# An antibody at the strand and helix of a thioredoxin

How do you hold on to a surface that is greasy in one place and acidic right next door? That is the problem posed by this site on thioredoxin from Pandoraea. A helix displays leucines beside glutamates, and a neighbouring strand offers glutamines and exposed backbone. A binder has to cover the hydrocarbon while leaving the polar groups with partners, either water or its own atoms.

Here is the target: MNNVTAIQNHKHFEACLSEFSTLQVAYFYTPWSKSCQLFAQEFVNVTNKFADSVQFLKIDIERCEDTARAHRICCTPTFVFYVQNQKVAEFSEPNGEALTELIELHKSG

And here is the starting antibody Fv: VH: QVQLQQWGAGLLKPSETLSLTCGVYGESIKGYVWSWVRQPPGKRLEWIGEIFSNGITNYHPSLKSRVTISLDMSKNQFSLNLTSVTAADTAVYFCARQEKGLFRRYAPWGQGTLVTVSS VL: DIQMTQSPSFVSASVGDRVTITCRASQGIGKLLAWYQQKPGKAPKLVIYAASTLQSGVPSRFSGSGSGTEFTLTISSLQPEDFATYYCQHNGLLLSFGQGTKLEIK

A model of the two together, with the target as the first chain:
């Protein structure tokens, strides 16, 4: 099952957050950014590793400007961690190993 | 059994840099998030920031311009630097380990270090 | 920022009493709430997390309940070692602590 949801607008984002009780990771990106392009395969590998335990939200910050503005996203990639609609962690580095380690710390199991 | 012990200078003058170290005993520093929290006299606890074992940091926005949290993997330690201190920075400072799991919580904690900023 | 408000600020009680203290969040926080016990000169000790889950090693006379904006910590029969200050904490990204409830012997 695909555990990555491409966010279409801010209302869609809010609806997705309210529907899940597990760890959710919001990935804010720009498709044309070199750092995001170089990170793309690493992100896929991370999402596959946690396919059964973590829900990923993928937000193109140019298509979803209101969501990016609400999070004050100033650089991409940025990862924001949610539990029960509450932000619990964030970082802005294109680092799959670090993302994996942070997910392992925060997931339920 | 994991234990945290902390040390550093407890008396500072205004404009100096607060520097504290937390040693982690009984377990490796890897695989956890490590935090600093402070408690001004008679007041509530205030979170300062955290460091992941991979070196990534998050700081409270009100302190971000003055705070640095660092790891020393070879000594199994992490540290707090807070620059340009004032009397408002007088507090007991604690280090703490974030437990793994869906819900953030802290155990164990260091013993605490009173830092006083005098005139 | 989410503000955490505890009530009462102070409880005077006897050994054997049942005590309930409350914590209110300024916005809904789900079950992202922990309770800590702190004695003078000591670091806080985790009692309850996820609003109602008892931390390992904590006596079963402690219990927590609530969700959203209203939360309670209950001690069903006070023991001498339970006299301390209790803090609730919203454990989102920017950790917010309540102002504390001091539980003193009557």
């Amino acid at each position: 099952m695909n555990n990555v949801t491409a966010i279409q607008n801010h209302k869609h984002f809010e609806a997705c957050l309210s529907e899940f009780s597990t760890l959710q990771v919001a990935y804010f990106y720009t498709p044309w950014s070199k750092s995001c392009q170089l990170f793309a395969q690493e992100f896929v590998n991370v999402t596959n590793k946690f396919a059964d335990s973590v829900q990923f939200l993928k937000i193109d910050i140019e298509r979803c400007e209101d969501t990016a503005r609400a999070h004050r996203i100033c650089c991409t990639p940025t990862f924001v961690f949610y539990v029960q609609n509450q932000k619990v962690a964030e970082f802005s580095e294109p680092n799959g190993e670090a993302l994996t380690e942070l997910i392992e710390l925060h997931k339920s199991g | 059994q994991v234990q945290l012990q902390q040390w550093g200078a407890g008396l500072l003058k205004p404009s100096e840099t607060l520097s504290l170290t937390c040693g982690v005993y009984g377990e490796s520093i890897k695989g956890y998030v490590w935090s600093w929290v402070r408690q001004p006299p008679g007041k509530r606890l205030e979170w300062i920031g955290e460091i992941f074992s991979n070196g990534i940091t998050n700081y409270h926005p009100s302190l971000k311009s003055r705070v640095t949290i660092s790891l020393d993997m070879s000594k199994n330690q992490f540290s707090l630097n807070l620059t340009s201190v004032t009397a408002a920075d007088t507090a007991v400072y604690f280090c703490a380990r974030q437990e793994k799991g869906l819900f953030r919580r802290y155990a164990p904690w260091g013993q605490g270090t009173l830092v006083t900023v005098s005139s | 920022d989410i503000q955490m408000t505890q009530s009462p600020s102070f409880v005077s009680a006897s050994v054997g009493d049942r005590v309930t203290i409350t914590c209110r969040a300024s916005q809904g926080i789900g079950k992202l709430l922990a309770w800590y016990q702190q004695k003078p000169g000591k670091a806080p000790k985790l009692v309850i997390y996820a609003a109602s889950t008892l931390q390992s090693g904590v006596p079963s006379r402690f219990s927590g309940s609530g969700s959203g904006t209203e939360f309670t910590l209950t001690i069903s029969s006070l023991q001498p070692e339970d006299f301390a200050t209790y803090y609730c904490q919203h454990n989102g990204l920017l950790l917010s602590f309540g102002q504390g409830t001091k539980l003193e012997i009557k």

All the structures and binding outcomes that follow come from computation, and none has been measured. Binder residues carry HC or LC, for heavy or light chain, and residues without a prefix belong to the target. Numbering runs sequentially along each chain. A script picks the mutations and makes them in the best design so far, which we will call the incumbent.

## The light chain along the strand

We begin with LC L93V, in CDR-L3. The leucine lies across target K87, V88, A89 and E90, and shares a backbone hydrogen bond with K87. The predicted binding outcome, with the starting design as our point of comparison, is a large loss. The mutant cannot be placed reliably on the target. Valine is shorter and branches closer to the backbone, so it probably cannot cover the same stretch of strand. We keep the leucine.

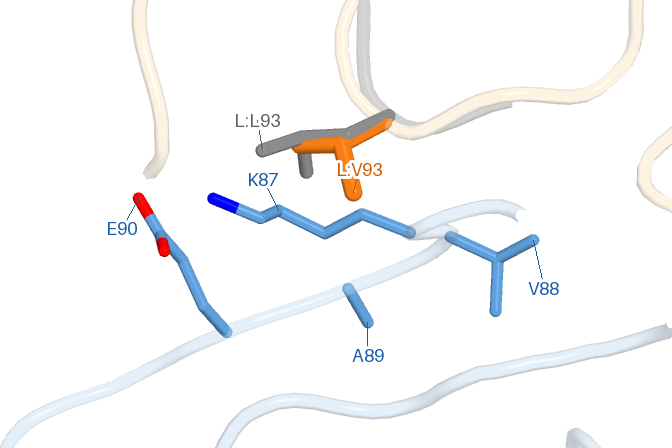
LC L93V laid onto the earlier design's pose, with the old side chain in gray, the new one in orange and target K87, V88, A89 and E90 in blue. Only one of the repeated predictions is pictured each time, with dashes for its possible hydrogen bonds; the description keeps to bonds found in a majority of the models.

Next is LC K31L, in CDR-L1, where the lysine's backbone hydrogen-bonds to target Q84. Assessed against the target, this mutant shows a loss in predicted affinity. Its binding geometry is uncertain, and the old contact does not explain the result, since leucine has the same backbone groups. The starting design stays.

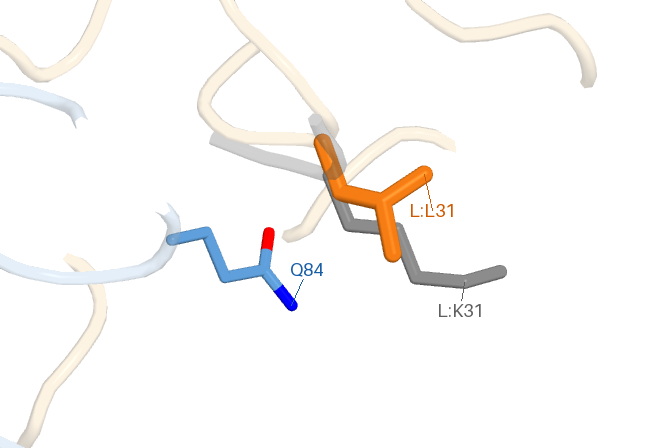
LC K31L beside target Q84.

## The helix face and the glutamines

Now take HC V33A, in CDR-H1. The valine rests against L105 on the target helix. Introducing alanine raises the predicted affinity by a wide margin. The alanine only grazes L105, but HC F52 now settles against that leucine. A plausible reading is that trimming one side chain lets a larger neighbour reach the helix. This mutant becomes the incumbent.

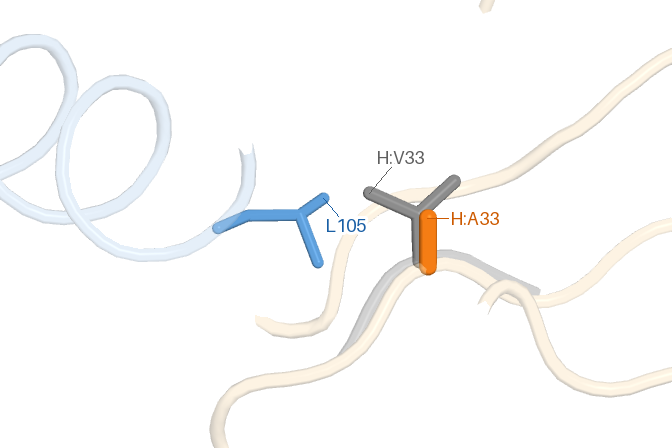
HC V33A beside target L105.

On that background comes HC Y32W + LC G28E. The tyrosine just brushes target L105, and the glycine's backbone hydrogen-bonds to Q86. Compared with the incumbent, the computed outcome is a large loss. No dependable pose emerges. Tryptophan may crowd its loop, or the light chain may need glycine's backbone freedom, but we cannot separate the two. Both mutations are dropped.

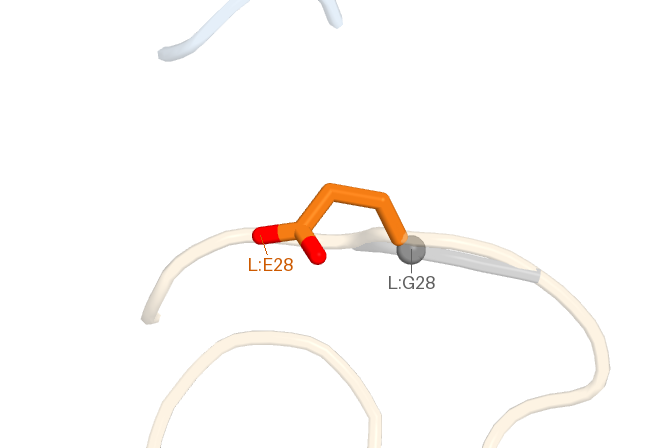
LC G28E laid onto the earlier design's pose, with no target residue near enough to be drawn.

What about HC N54F, in CDR-H2? The asparagine makes a hydrogen bond to target E101. Modelled against the target, this mutant gains affinity. The new ring lies against E97 and A98, while hydrogen bonds appear from HC S53 to E101 and from HC N58 to the backbone of E90. A flat ring probably suits the surface formed by alanine and the carbon stem of glutamate. We carry HC N54F forward alongside HC V33A.

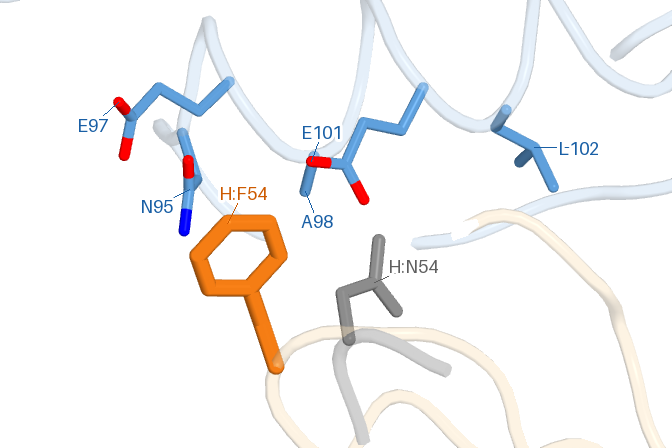
HC N54F among target N95, E97, A98, E101 and L102.

LC K31L now comes up in this new incumbent, where the lysine's backbone still bonds to target Q86's neighbour along the chain, Q84. Introducing leucine leaves the predicted affinity about where it was. The backbone bond survives, and the side chain adds contact with Q84 to no evident benefit. The incumbent stays, but notice that one mutation can fare differently in different backgrounds.

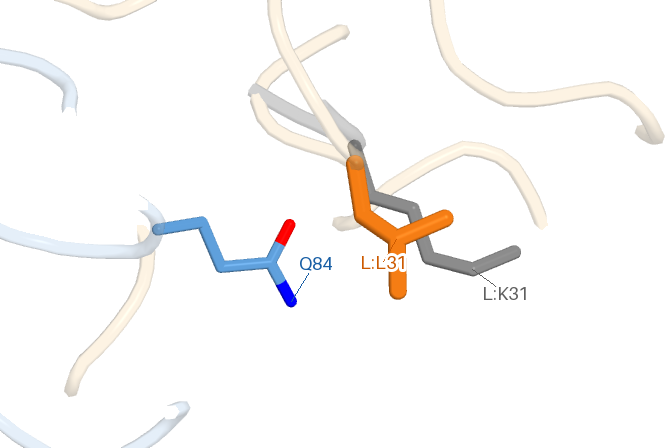
LC K31L next to target Q84.

## CDR-H2 and its surroundings

Consider HC Y32S + HC F52P. The tyrosine skims target L105, and the phenylalanine sits against L102. The predicted outcome, relative to the incumbent, is a large loss. We have no trustworthy structure for this mutant. Proline removes an aromatic ring and constrains the backbone, which could spoil the fit to the helix, although the serine may contribute too. Neither is kept.

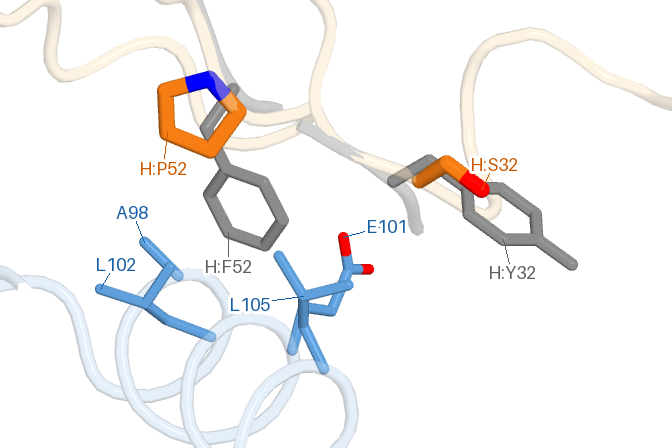
HC Y32S + HC F52P laid onto the earlier design's pose, with target A98, E101, L102 and L105.

Then we have HC F52N + HC N58I. Again the phenylalanine starts against target L102, while the asparagine hydrogen-bonds to the backbone of E90. Evaluated against the target, the pair gives a steep drop in predicted affinity. Its placement is unresolved. One mutation puts an amide beside a leucine, and the other takes a polar partner away from the strand. Either mismatch could be responsible, and the incumbent stands.

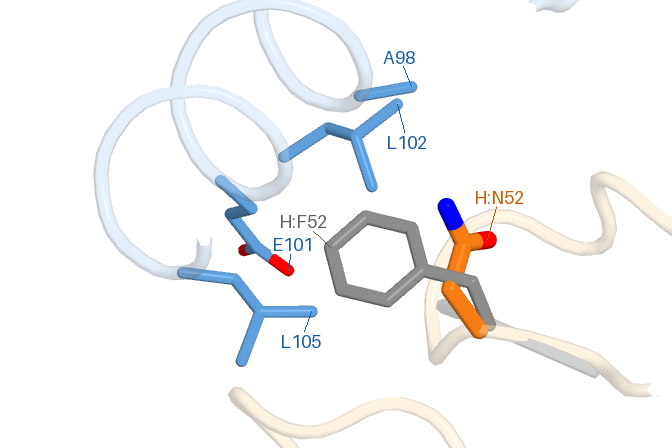
HC F52N laid onto the earlier design's pose, with target A98, E101, L102 and L105.

## The CDR3 loops and nearby positions

Back in CDR-L3, we try LC N91G + LC L94I. The asparagine has only a glancing contact with target V88, and the leucine has no persistent contact at all. Introducing the pair raises the predicted affinity.

Neither new residue touches the target any more than the old one did. Elsewhere, HC L102 gains contact with K107, while the hydrogen bonds from HC S53 to E101, HC N58 to E90 and HC R104 to V88 disappear. These contacts do not readily explain the gain. A change in loop shape is possible, and we cannot credit either mutation alone. Both enter the incumbent.

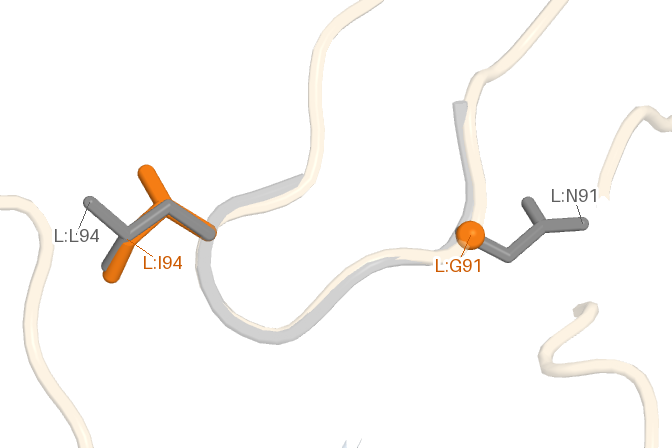
LC N91G + LC L94I, with no target residue close enough to be drawn.

Next comes HC I56N + HC R104I. The isoleucine leans on target F91, and the arginine, in CDR-H3, lies against H106. With the new incumbent as the reference, the computed outcome is a large loss.

HC N56 hydrogen-bonds to the backbone of E90 in place of the F91 contact, and HC I104 touches V88 and H106. The helix contacts shift as well: HC F54 trades E97 and E101 for L102, HC F52 leaves E101, and HC S53 bonds to it. The new contacts apparently fail to repay the loss of hydrophobic cover on F91, of the arginine, or of both. We discard the pair.

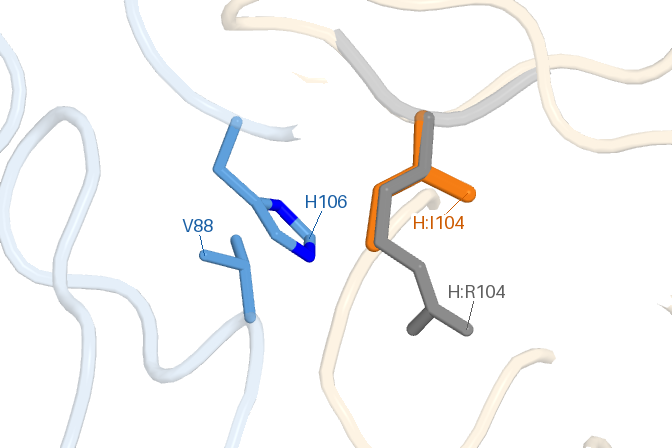
HC R104I with target V88 and H106.

Now look at HC K30R + LC K31L. The heavy-chain lysine forms a salt bridge with target E101, and the light-chain lysine has its backbone bond to Q84. Modelled against the target, this mutant shows essentially no change in affinity. The arginine bridges to both E97 and E101 and rests against the latter. The leucine keeps the backbone bond and touches Q84, while LC I29 loses contact with Q86. Surface salt bridges compete with water, so an extra one may be worth little. The incumbent remains.

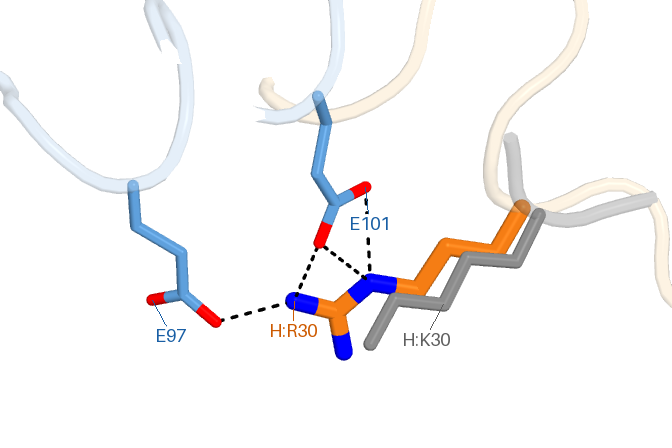
HC K30R with target E97 and E101.

LC L95I changes a CDR-L3 leucine that has no lasting contact with the target. Introducing it keeps the predicted affinity about level. The isoleucine also stays clear of the target, although HC R104 regains its hydrogen bond to the backbone of V88. The position seems to accept either isomer, and we retain leucine.

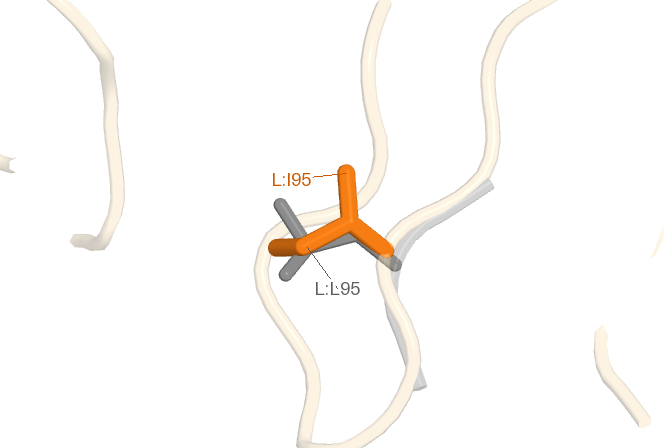
LC L95I, with no target residue within drawing range.

The next mutant is HC W34Y + LC K31L. The tryptophan makes no sustained target contact, and the lysine bonds through its backbone to Q84. The predicted outcome against the incumbent is a wash. Tyrosine likewise stays off the target, leucine preserves the bond and lies against Q84, and HC S53 picks up a hydrogen bond to E101. Presumably neither swap disturbs anything the interface depends on. Neither is adopted.

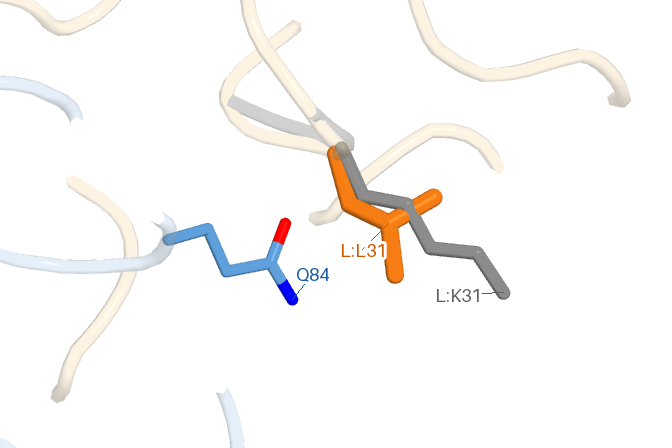
LC K31L alongside target Q84.

Here is HC R104S by itself, replacing the arginine that lies against target H106. Assessed against the target, it gives a large loss in predicted affinity. No reliable bound arrangement is found. Serine is probably too short to reach H106. Isoleucine did reach it in a double mutant that also fared badly, so arginine's charge or hydrogen bonding may matter too, though that comparison is confounded. The arginine stays.

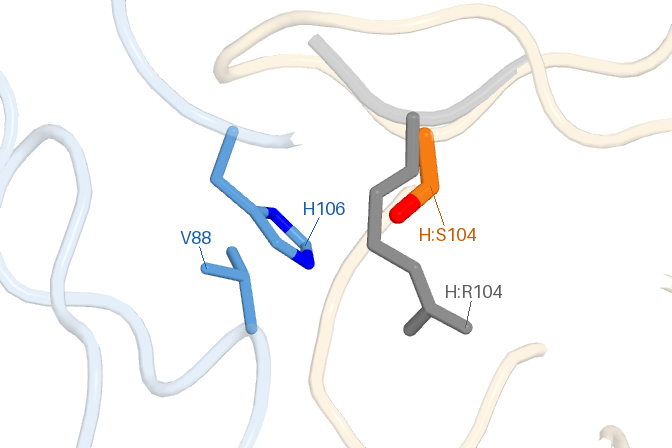
HC R104S laid onto the earlier design's pose, with target V88 and H106.

## The polar flanks of the site

We return to LC K31L, now alone in the present incumbent, with the lysine's backbone bonded to target Q84. Introducing it leaves the computed affinity much the same. Once more the bond persists and the leucine touches Q84. In this background the backbone appears to do the work whichever of the two side chains it carries, and we keep lysine.

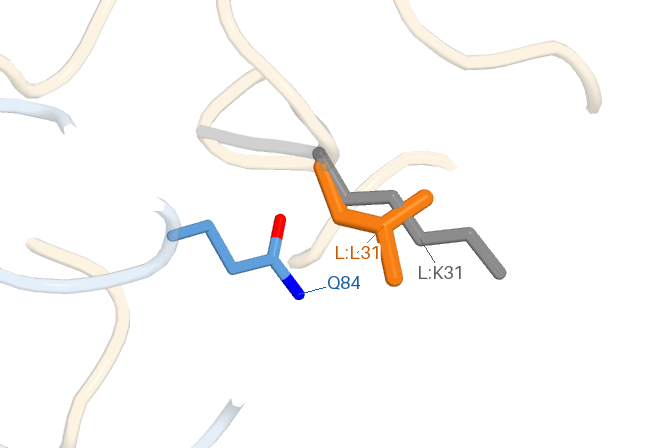
LC K31L shown with target Q84.

HC K30R also comes up alone, replacing the lysine that pairs with target E101. Taking the incumbent as our comparison, the predicted outcome is a draw. Arginine again lies against E101 and forms salt bridges with both it and E97. Either positive side chain seems adequate for this acidic patch, so the incumbent is unchanged.

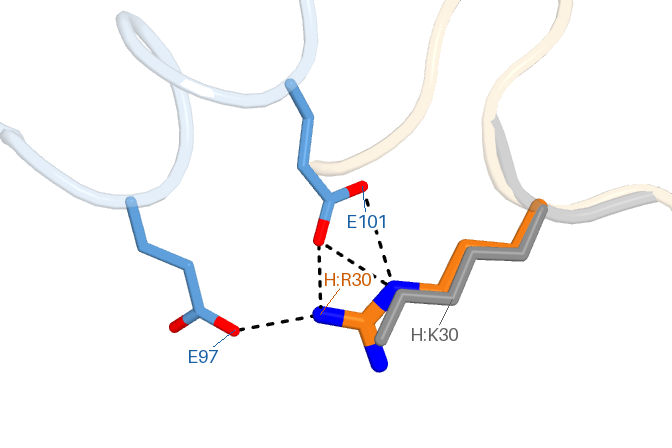
HC K30R beside target E97 and E101.

Now take HC F54H. The phenylalanine covers target E97, A98 and E101. Modelled against the target, the mutant shows no appreciable change in affinity. Histidine stays against E97 and A98 and hydrogen-bonds to E101, as does HC S53. Since phenylalanine improves on asparagine and histidine matches phenylalanine, the useful feature is probably the flat ring more than sheer hydrophobicity. Phenylalanine is retained.

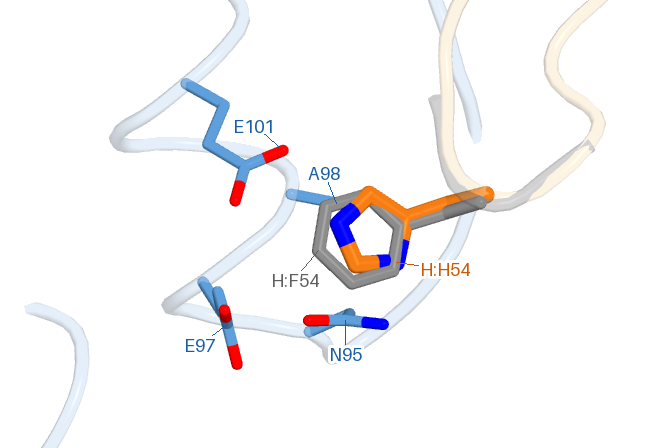
HC F54H among target N95, E97, A98 and E101.

## The whole interface

The best design overall is HC V33A + HC N54F + LC N91G + LC L94I. It is predicted to bind far better than the start, and its interface is modelled with confidence.

Here is its sequence: VH: QVQLQQWGAGLLKPSETLSLTCGVYGESIKGYAWSWVRQPPGKRLEWIGEIFSFGITNYHPSLKSRVTISLDMSKNQFSLNLTSVTAADTAVYFCARQEKGLFRRYAPWGQGTLVTVSS VL: DIQMTQSPSFVSASVGDRVTITCRASQGIGKLLAWYQQKPGKAPKLVIYAASTLQSGVPSRFSGSGSGTEFTLTISSLQPEDFATYYCQHGGLILSFGQGTKLEIK

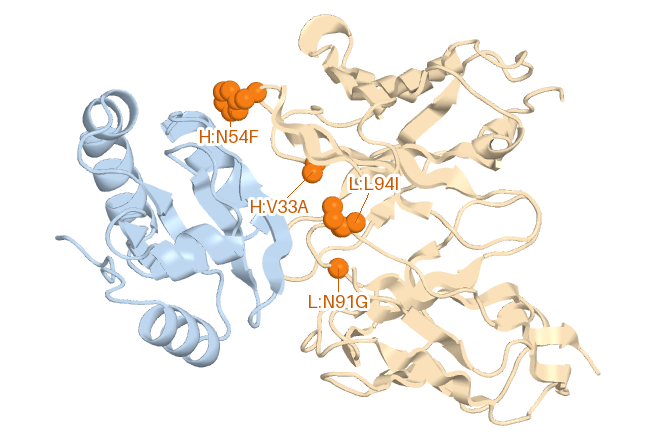
The final complex, with the target in pale blue, the binder in pale orange and the side chains that differ from the start as orange spheres.

So what does this target want from a binder? On the helix, the predictions favor rings with room to settle: a small residue at HC 33, phenylalanine at HC 52 over L102 and L105, and phenylalanine or histidine at HC 54 against E97 and A98. Lysine and arginine serve equally at HC 30, opposite E101. At the end of the helix, HC G101 and HC L102 make backbone hydrogen bonds to L105 and H106, though neither position was varied, and arginine is favored at HC 104.

Along the strand, the predictions favor leucine at LC 93, spanning K87 to E90, with the backbone of LC 28 and LC 31 meeting Q86 and Q84. HC I56 covers F91, and LC G91 and LC I94 are favored as a pair, for reasons the contacts leave open.

They argue against shortening LC L93 to valine or HC R104 to serine. They also caution against replacing HC Y32, HC F52, HC I56, HC N58 or LC G28, although that evidence comes only from double mutants. And they give little reward for extra contacts on the polar flanks, whether a second salt bridge from HC 30 or a leucine against Q84.